# Nanobody mutations against a DUF3870 domain-containing protein

The target is a DUF3870 domain-containing protein from Bacillota: MDKRTLYITGEARTNMDNAITKIYGVFYMAFEVVEQTGEIVEVDCNATLELTRNFIRKLFLNHSILSESQFLEQEVSQRYYGSSGKAILAAYRDARQHYRQIVGQ

The starting nanobody binder, numbered sequentially along its chain: QVQLVESGGGLVQPGGSLRLSCAASGFTFSAFSMNWVRQPPGKGLEWVSGMSASGSRSTYADSVEGRFTIIRDNDKKMVYLQMTSLKTEDTAVYYCARENVDLDEYLDSGIEVEGQGTQVTVSS

Predicted starting complex, target first:
Amino acid sequence: MDKRTLYITGEARTNMDNAITKIYGVFYMAFEVVEQTGEIVEVDCNATLELTRNFIRKLFLNHSILSESQFLEQEVSQRYYGSSGKAILAAYRDARQHYRQIVGQ
Amino acid sequence: QVQLVESGGGLVQPGGSLRLSCAASGFTFSAFSMNWVRQPPGKGLEWVSGMSASGSRSTYADSVEGRFTIIRDNDKKMVYLQMTSLKTEDTAVYYCARENVDLDEYLDSGIEVEGQGTQVTVSS
């Protein structure tokens, strides 16, 4: 069923040296979520490798950005071993907060 | 209002088995991932296991992987924790928990505890 979706971004700002933040100064993620449920129907990020972007997509798709947050954070922590793992969590948390503010929660 | 009621705890010997139950009400259970957390004597809350809203994926703390199994039944609004090969270190009050969607700020624990929990004591 096609439901109204929202485009939401989250950012990780760090003074720590990593490849992603050196290129752009900020790591960010973009989520397309179903407005009513928070279901993630699309996700992307400014990582340079397509393999990285595709793996991140596999971790997040088809879960709620809000009501499945602990599960998603555990998945990132347990399955992503790249140097930007903390940045992924921070950007996800930022986007989750934006979604919550938009939907009044 | 959100209610989570844990049961099934008890006294067991090392190497024993126990199954905990959690009855949920007051929210759309099938929309939330669910978790088990525990509080060992004199310590803070410790995450044990989690399961996605559909039940399709599960995760475990390293200390319990291979011994504990999280199970959910969305029709009955129940979560279970099947524990085997229990150790004295597993002694704790066990709670089921869901994400706190009402917090305006990030918390490191991120875990919301609503029930009174169920005591598991592993002792010879």

All structures and outcomes here are computed rather than measured, with each effect drawn from a comparison of predicted interfaces.

## Around the target's Leu66–Glu68 loop

Is the binder's Ser33Lys variant expected to bind more tightly than the starting design?

Prediction: No; binding is far weaker. Ser33 shares a backbone hydrogen bond with target Ser67 and rests against Glu68. With lysine, no reliable complex emerges, perhaps because the long, charged side chain does not fit. The starting design remains the current lead.

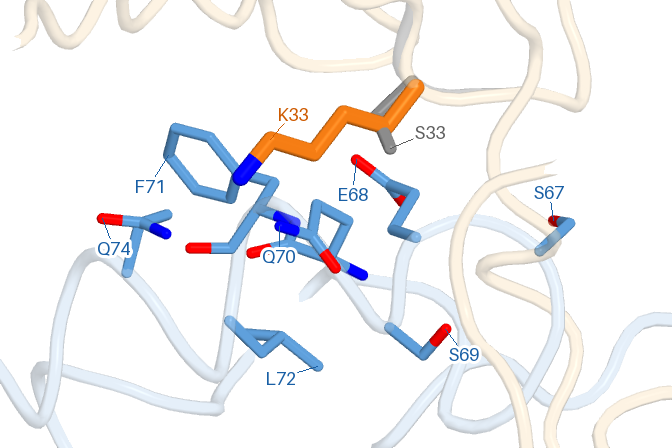
Ser33Lys is overlaid on the earlier pose near target Ser67 and Glu68, with the old side chain gray, the new one orange and target residues blue. In every panel, a dashed line is a polar contact in that particular model; the text counts only contacts that most of the models share.

Can Ser33Ala + Met51Ile + Glu112Lys out-bind the current lead?

Prediction: No, it falls short. Ala33 keeps serine's contacts, Ile51 grazes target Phe71 as methionine does, and position 112 makes no lasting contact either way. The contacts do not explain the loss.

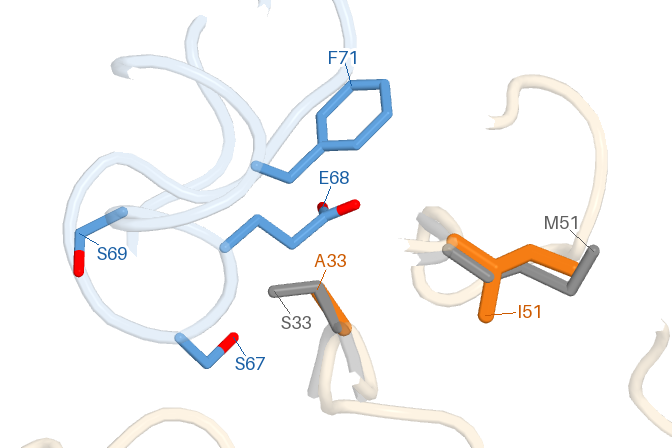
Ser33Ala and Met51Ile appear with target Ser67, Glu68 and Phe71.

How does Ala31Thr + Ser33Ala + Leu103Ala stack up against the current lead?

Prediction: Behind it. In the lead, the backbones of Ala31 and Ser33 hydrogen-bond to target Ser67, while Leu103 brushes target Arg100. The variant's placement is uncertain, and no single mutation can be blamed.

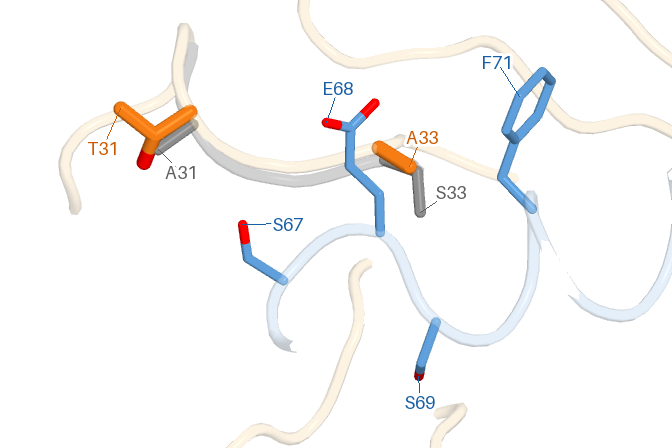
Ser33Ala and Ala31Thr appear with target Ser67 and Glu68.

Does Ser33Ala + Val101Pro + Leu103Ser make this a weaker or a stronger binder?

Prediction: A much weaker one, with no dependable binding position. Besides altering positions 33 and 103, it replaces the valine lying against target Leu66. Proline could distort that binder loop, though its effect is not isolated.

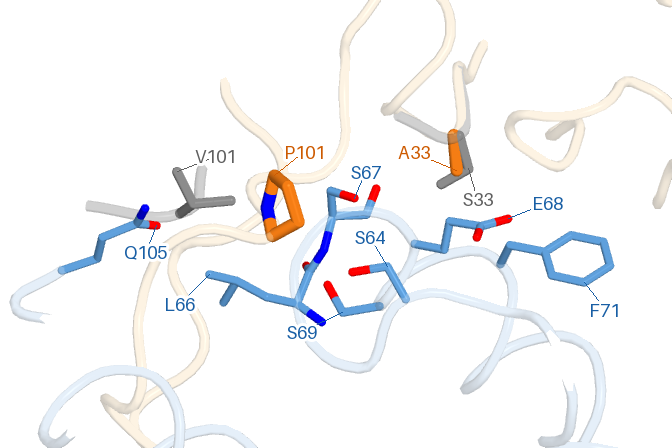
Val101Pro and Ser33Ala are overlaid on the earlier pose near target Leu66, Ser67 and Glu68.

Would Ala53Tyr help or hurt the interaction with the target?

Prediction: Hurt, severely. Ala53 nestles against target Glu68 and hydrogen-bonds to it through its backbone. The tyrosine variant cannot be placed reliably, suggesting that this close approach leaves little room for a ring.

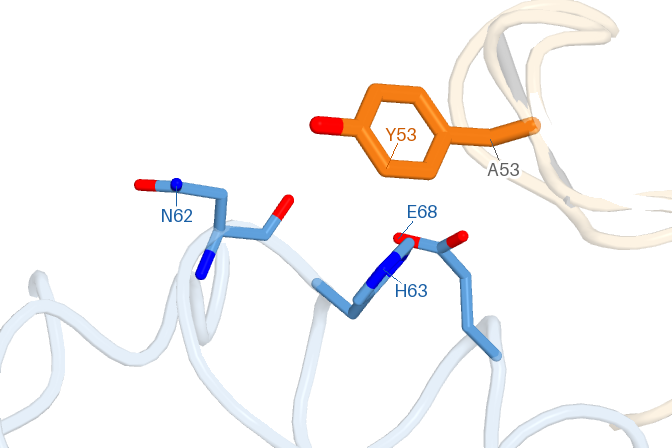
Ala53Tyr is overlaid on the earlier pose near target His63 and Glu68.

Is Glu99Gln expected to bind more tightly than the current lead?

Prediction: No; binding is much weaker. Glu99 lies along target Ser67 through Gln70 and hydrogen-bonds to the Gln70 backbone. Glutamine is similar in size yet yields no convincing complex, so the charged carboxylate, a stronger hydrogen-bond acceptor, probably matters.

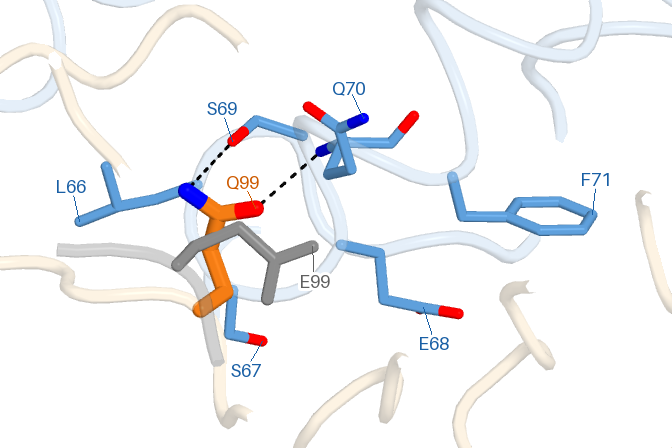
Glu99Gln appears with target Ser67, Glu68, Ser69 and Gln70.

Can Ser33Asn + Met51Trp + Tyr106Trp out-bind the current lead?

Prediction: No, it falls far short, and its position on the target is unresolved. In the lead, Ser33 holds the target loop, Met51 skims target Phe71, and Tyr106 has no consistent partner. All three side chains grow, so crowding is plausible, but its source is unclear.

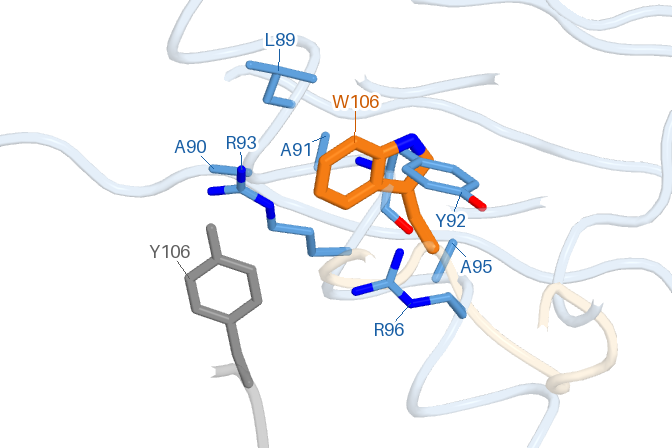
Tyr106Trp is overlaid on the earlier pose near target Arg93 and Arg96.

How does Ser33Ala alone compare with the current lead?

Prediction: Far behind it, with no trustworthy binding arrangement. Alanine could in principle keep the backbone bond to target Ser67, so serine's hydroxyl may support the local shape. The contacts do not explain why two of the combinations containing Ser33Ala lose less.

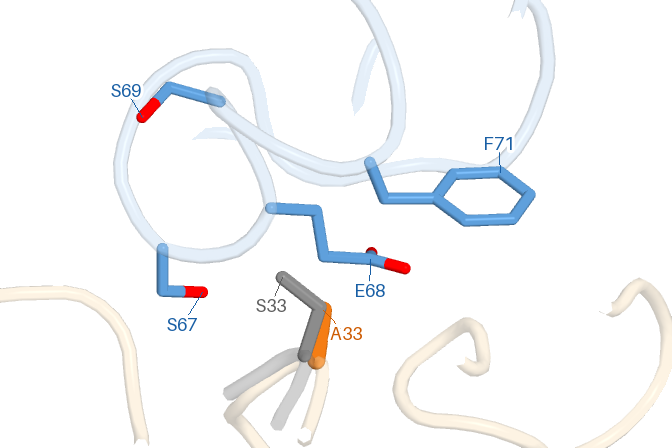
Ser33Ala appears with target Ser67, Glu68 and Ser69.

Does Ser33Leu + Glu99Tyr + Tyr106His weaken or strengthen the binder?

Prediction: It weakens it greatly, leaving no well-defined complex. Tyr106 has no steady contact to lose, but Ser33 and Glu99 both meet target Ser67 and Glu68. Bulkier, less polar replacements probably suit that loop poorly.

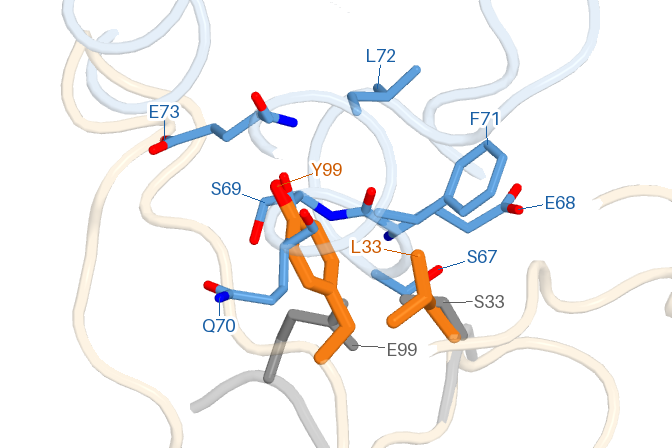
Glu99Tyr and Ser33Leu are overlaid on the earlier pose near target Ser67 through Gln70.

## The target's helices and adjoining loop

Would Leu103Ser help or hurt the interaction?

Prediction: Help. Leu103 only brushes target Arg100, whereas Ser103 hydrogen-bonds to it through its backbone. A small, polar residue may let the binder loop settle closer to this charged surface. This variant becomes the current lead.

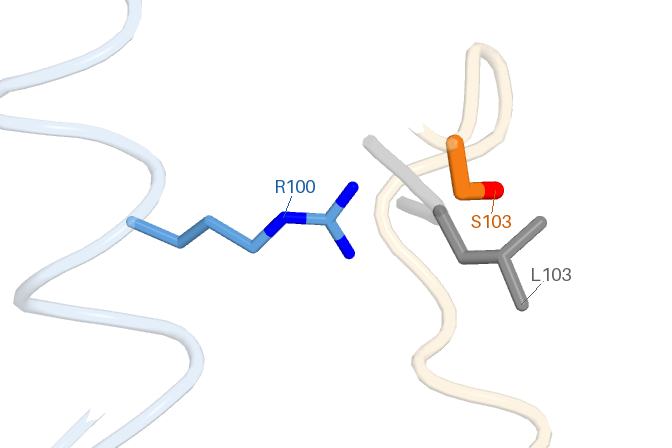
Leu103Ser appears with target Arg100.

Is Arg57Tyr expected to bind more tightly than the current lead?

Prediction: No; binding is far weaker. Arg57 hydrogen-bonds to target His63 and the backbones of Lys58 and Leu59, leans on Phe71, and forms a salt bridge with Glu75. The variant has no reliable placement, plausibly because tyrosine lacks arginine's charge and spread of hydrogen-bond donors.

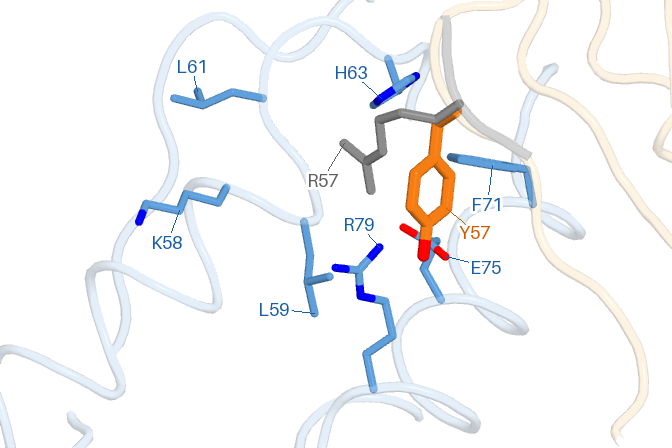
Arg57Tyr is overlaid on the earlier pose near target Leu59, His63 and Glu75.

Can Met51Val + Asp102Tyr + Ile111Asp out-bind the current lead?

Prediction: No, it trails by a wide margin, without a clear bound arrangement. In the lead, Met51 and Asp102 lightly touch target Phe71 and Arg100, respectively, while Ile111 sits against target Gln70. Putting a charge at that last contact may be costly, but the effects cannot be separated.

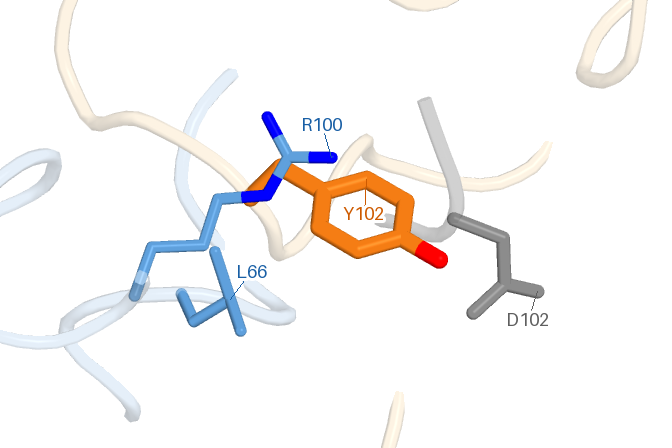
Asp102Tyr is overlaid on the earlier pose near target Leu66 and Arg100.

How does Thr59Val stack up against the current lead?

Prediction: Ahead of it. Thr59 contacts target Phe71 and Glu75; Val59 keeps Phe71 and meets Gln74 and Gln78 instead. Swapping a hydroxyl for a methyl preserves the branched shape and probably suits the aromatic ring better. Val59 joins Ser103 in the current lead.

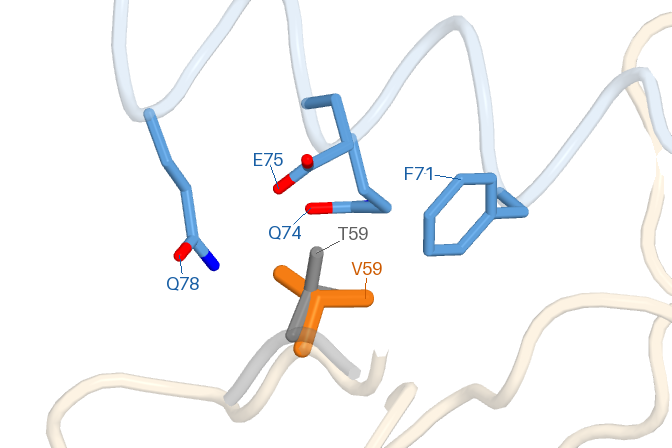
Thr59Val appears with target Phe71, Gln74, Glu75 and Gln78.

Does Met51Ile + Ala53Ile + Asp108Val make the binder weaker or stronger?

Prediction: Much weaker. Positions 51 and 53 keep their contacts with target Phe71 and Glu68, while position 108 shifts its glancing touch from target Arg96 to Gln70. Binder Ser33, Glu99 and Val101 even gain interactions with target Ser67 or Ser69, so the contacts leave this loss unexplained.

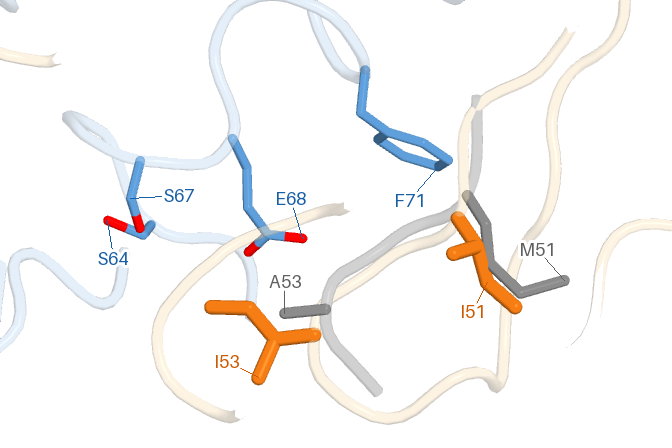
Ala53Ile and Met51Ile appear with target Glu68 and Phe71.

Would Ser52Gln help or hurt the interaction?

Prediction: Hurt, badly. Ser52 fits against target Phe71, and with glutamine the complex becomes uncertain. The longer side chain may need more space than the ring allows.

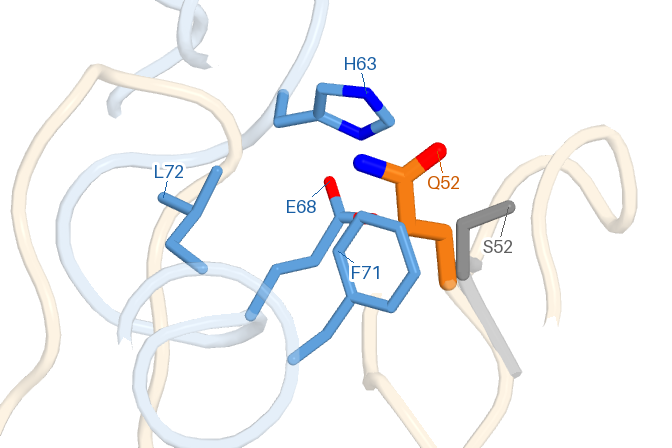
Ser52Gln is overlaid on the earlier pose near target His63, Glu68 and Phe71.

Is Leu107Gly + Asp108Val + Ile111Leu expected to bind more tightly than the current lead?

Prediction: Yes, it binds more tightly. Leu107 has no steady contact, whereas Gly107 grazes target Gln70 and Glu73. Position 108 moves its light touch from target Arg96 to Gln70, and Leu111 settles against Gln70, which Ile111 only skims in the Val59 lead.

Elsewhere, the backbones of binder Asn100 and Ser103 gain hydrogen bonds to target Arg96, and that of Asp102 to target Arg100, although Glu99 loses its packing against Gln70. This suggests a rearranged binder loop, with no single mutation earning the credit. All three are carried into the current lead.

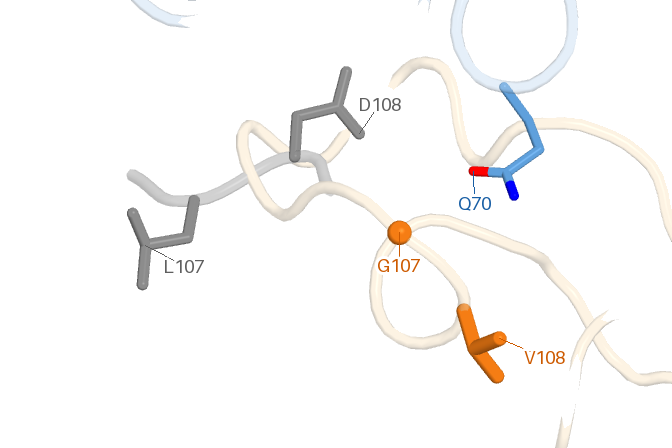
Asp108Val and Leu107Gly appear with target Gln70, the old binder overlaid on the new pose.

Can Asn35Leu out-bind the current lead?

Prediction: No, it falls far short. Asn35 rests against target Gln70, and the leucine variant finds no dependable placement. The two side chains are similar in size, so the polar amide probably matters, either beside Gln70 or within the nanobody.

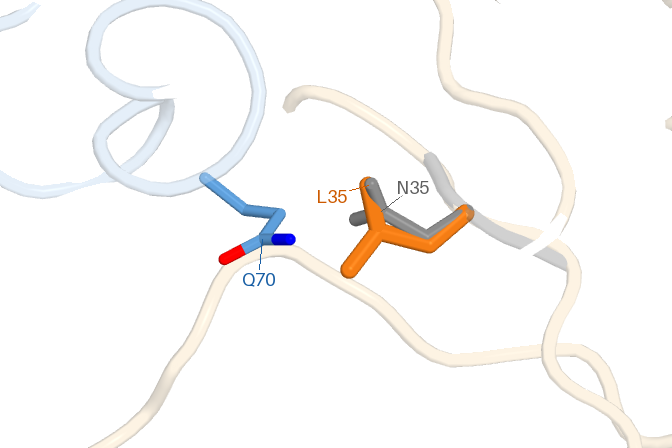
Asn35Leu is overlaid on the earlier pose near target Gln70.

## The whole interface

The best design carries Thr59Val + Leu103Ser + Leu107Gly + Asp108Val + Ile111Leu. Its complex is modelled with confidence, and it is predicted to bind far better than the start.

Final sequence: QVQLVESGGGLVQPGGSLRLSCAASGFTFSAFSMNWVRQPPGKGLEWVSGMSASGSRSVYADSVEGRFTIIRDNDKKMVYLQMTSLKTEDTAVYYCARENVDSDEYGVSGLEVEGQGTQVTVSS

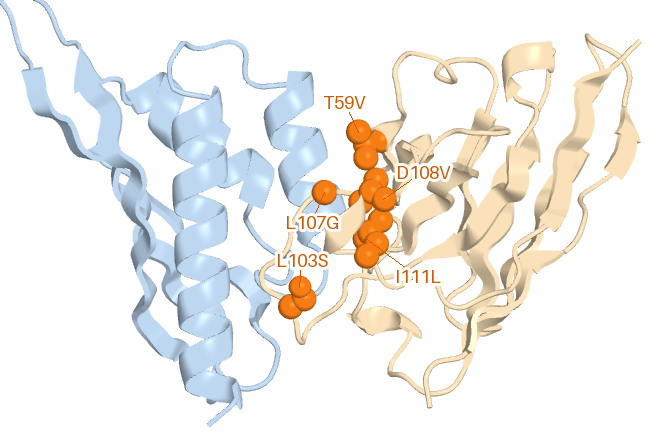
The final complex shows the target in pale blue and the binder in pale orange, with side chains that differ from the start as orange spheres.

Along target Leu66 to Phe71, the predictions favor a close, largely polar fit: small binder residues at Ser33, Ser52 and Ala53, an amide at Asn35 and a carboxylate at Glu99, with nonpolar Val101 against target Leu66. Around target Phe71 and Glu75, they favor positively charged Arg57 and compact, nonpolar Val59.

In the binder's long loop, they favor small, polar Ser103 and the combination of Gly107, Val108 and Leu111. In the final model, the backbone of binder residues 100–103 hydrogen-bonds to target Arg96 and Arg100, binder Asp104 forms a salt bridge with Arg100, and binder Tyr106 lies against target Arg93.

The predictions argue against adding bulk at binder positions 33, 52 and 53, removing Ser33's hydroxyl or Asn35's amide, and giving up the charge of Arg57 or Glu99.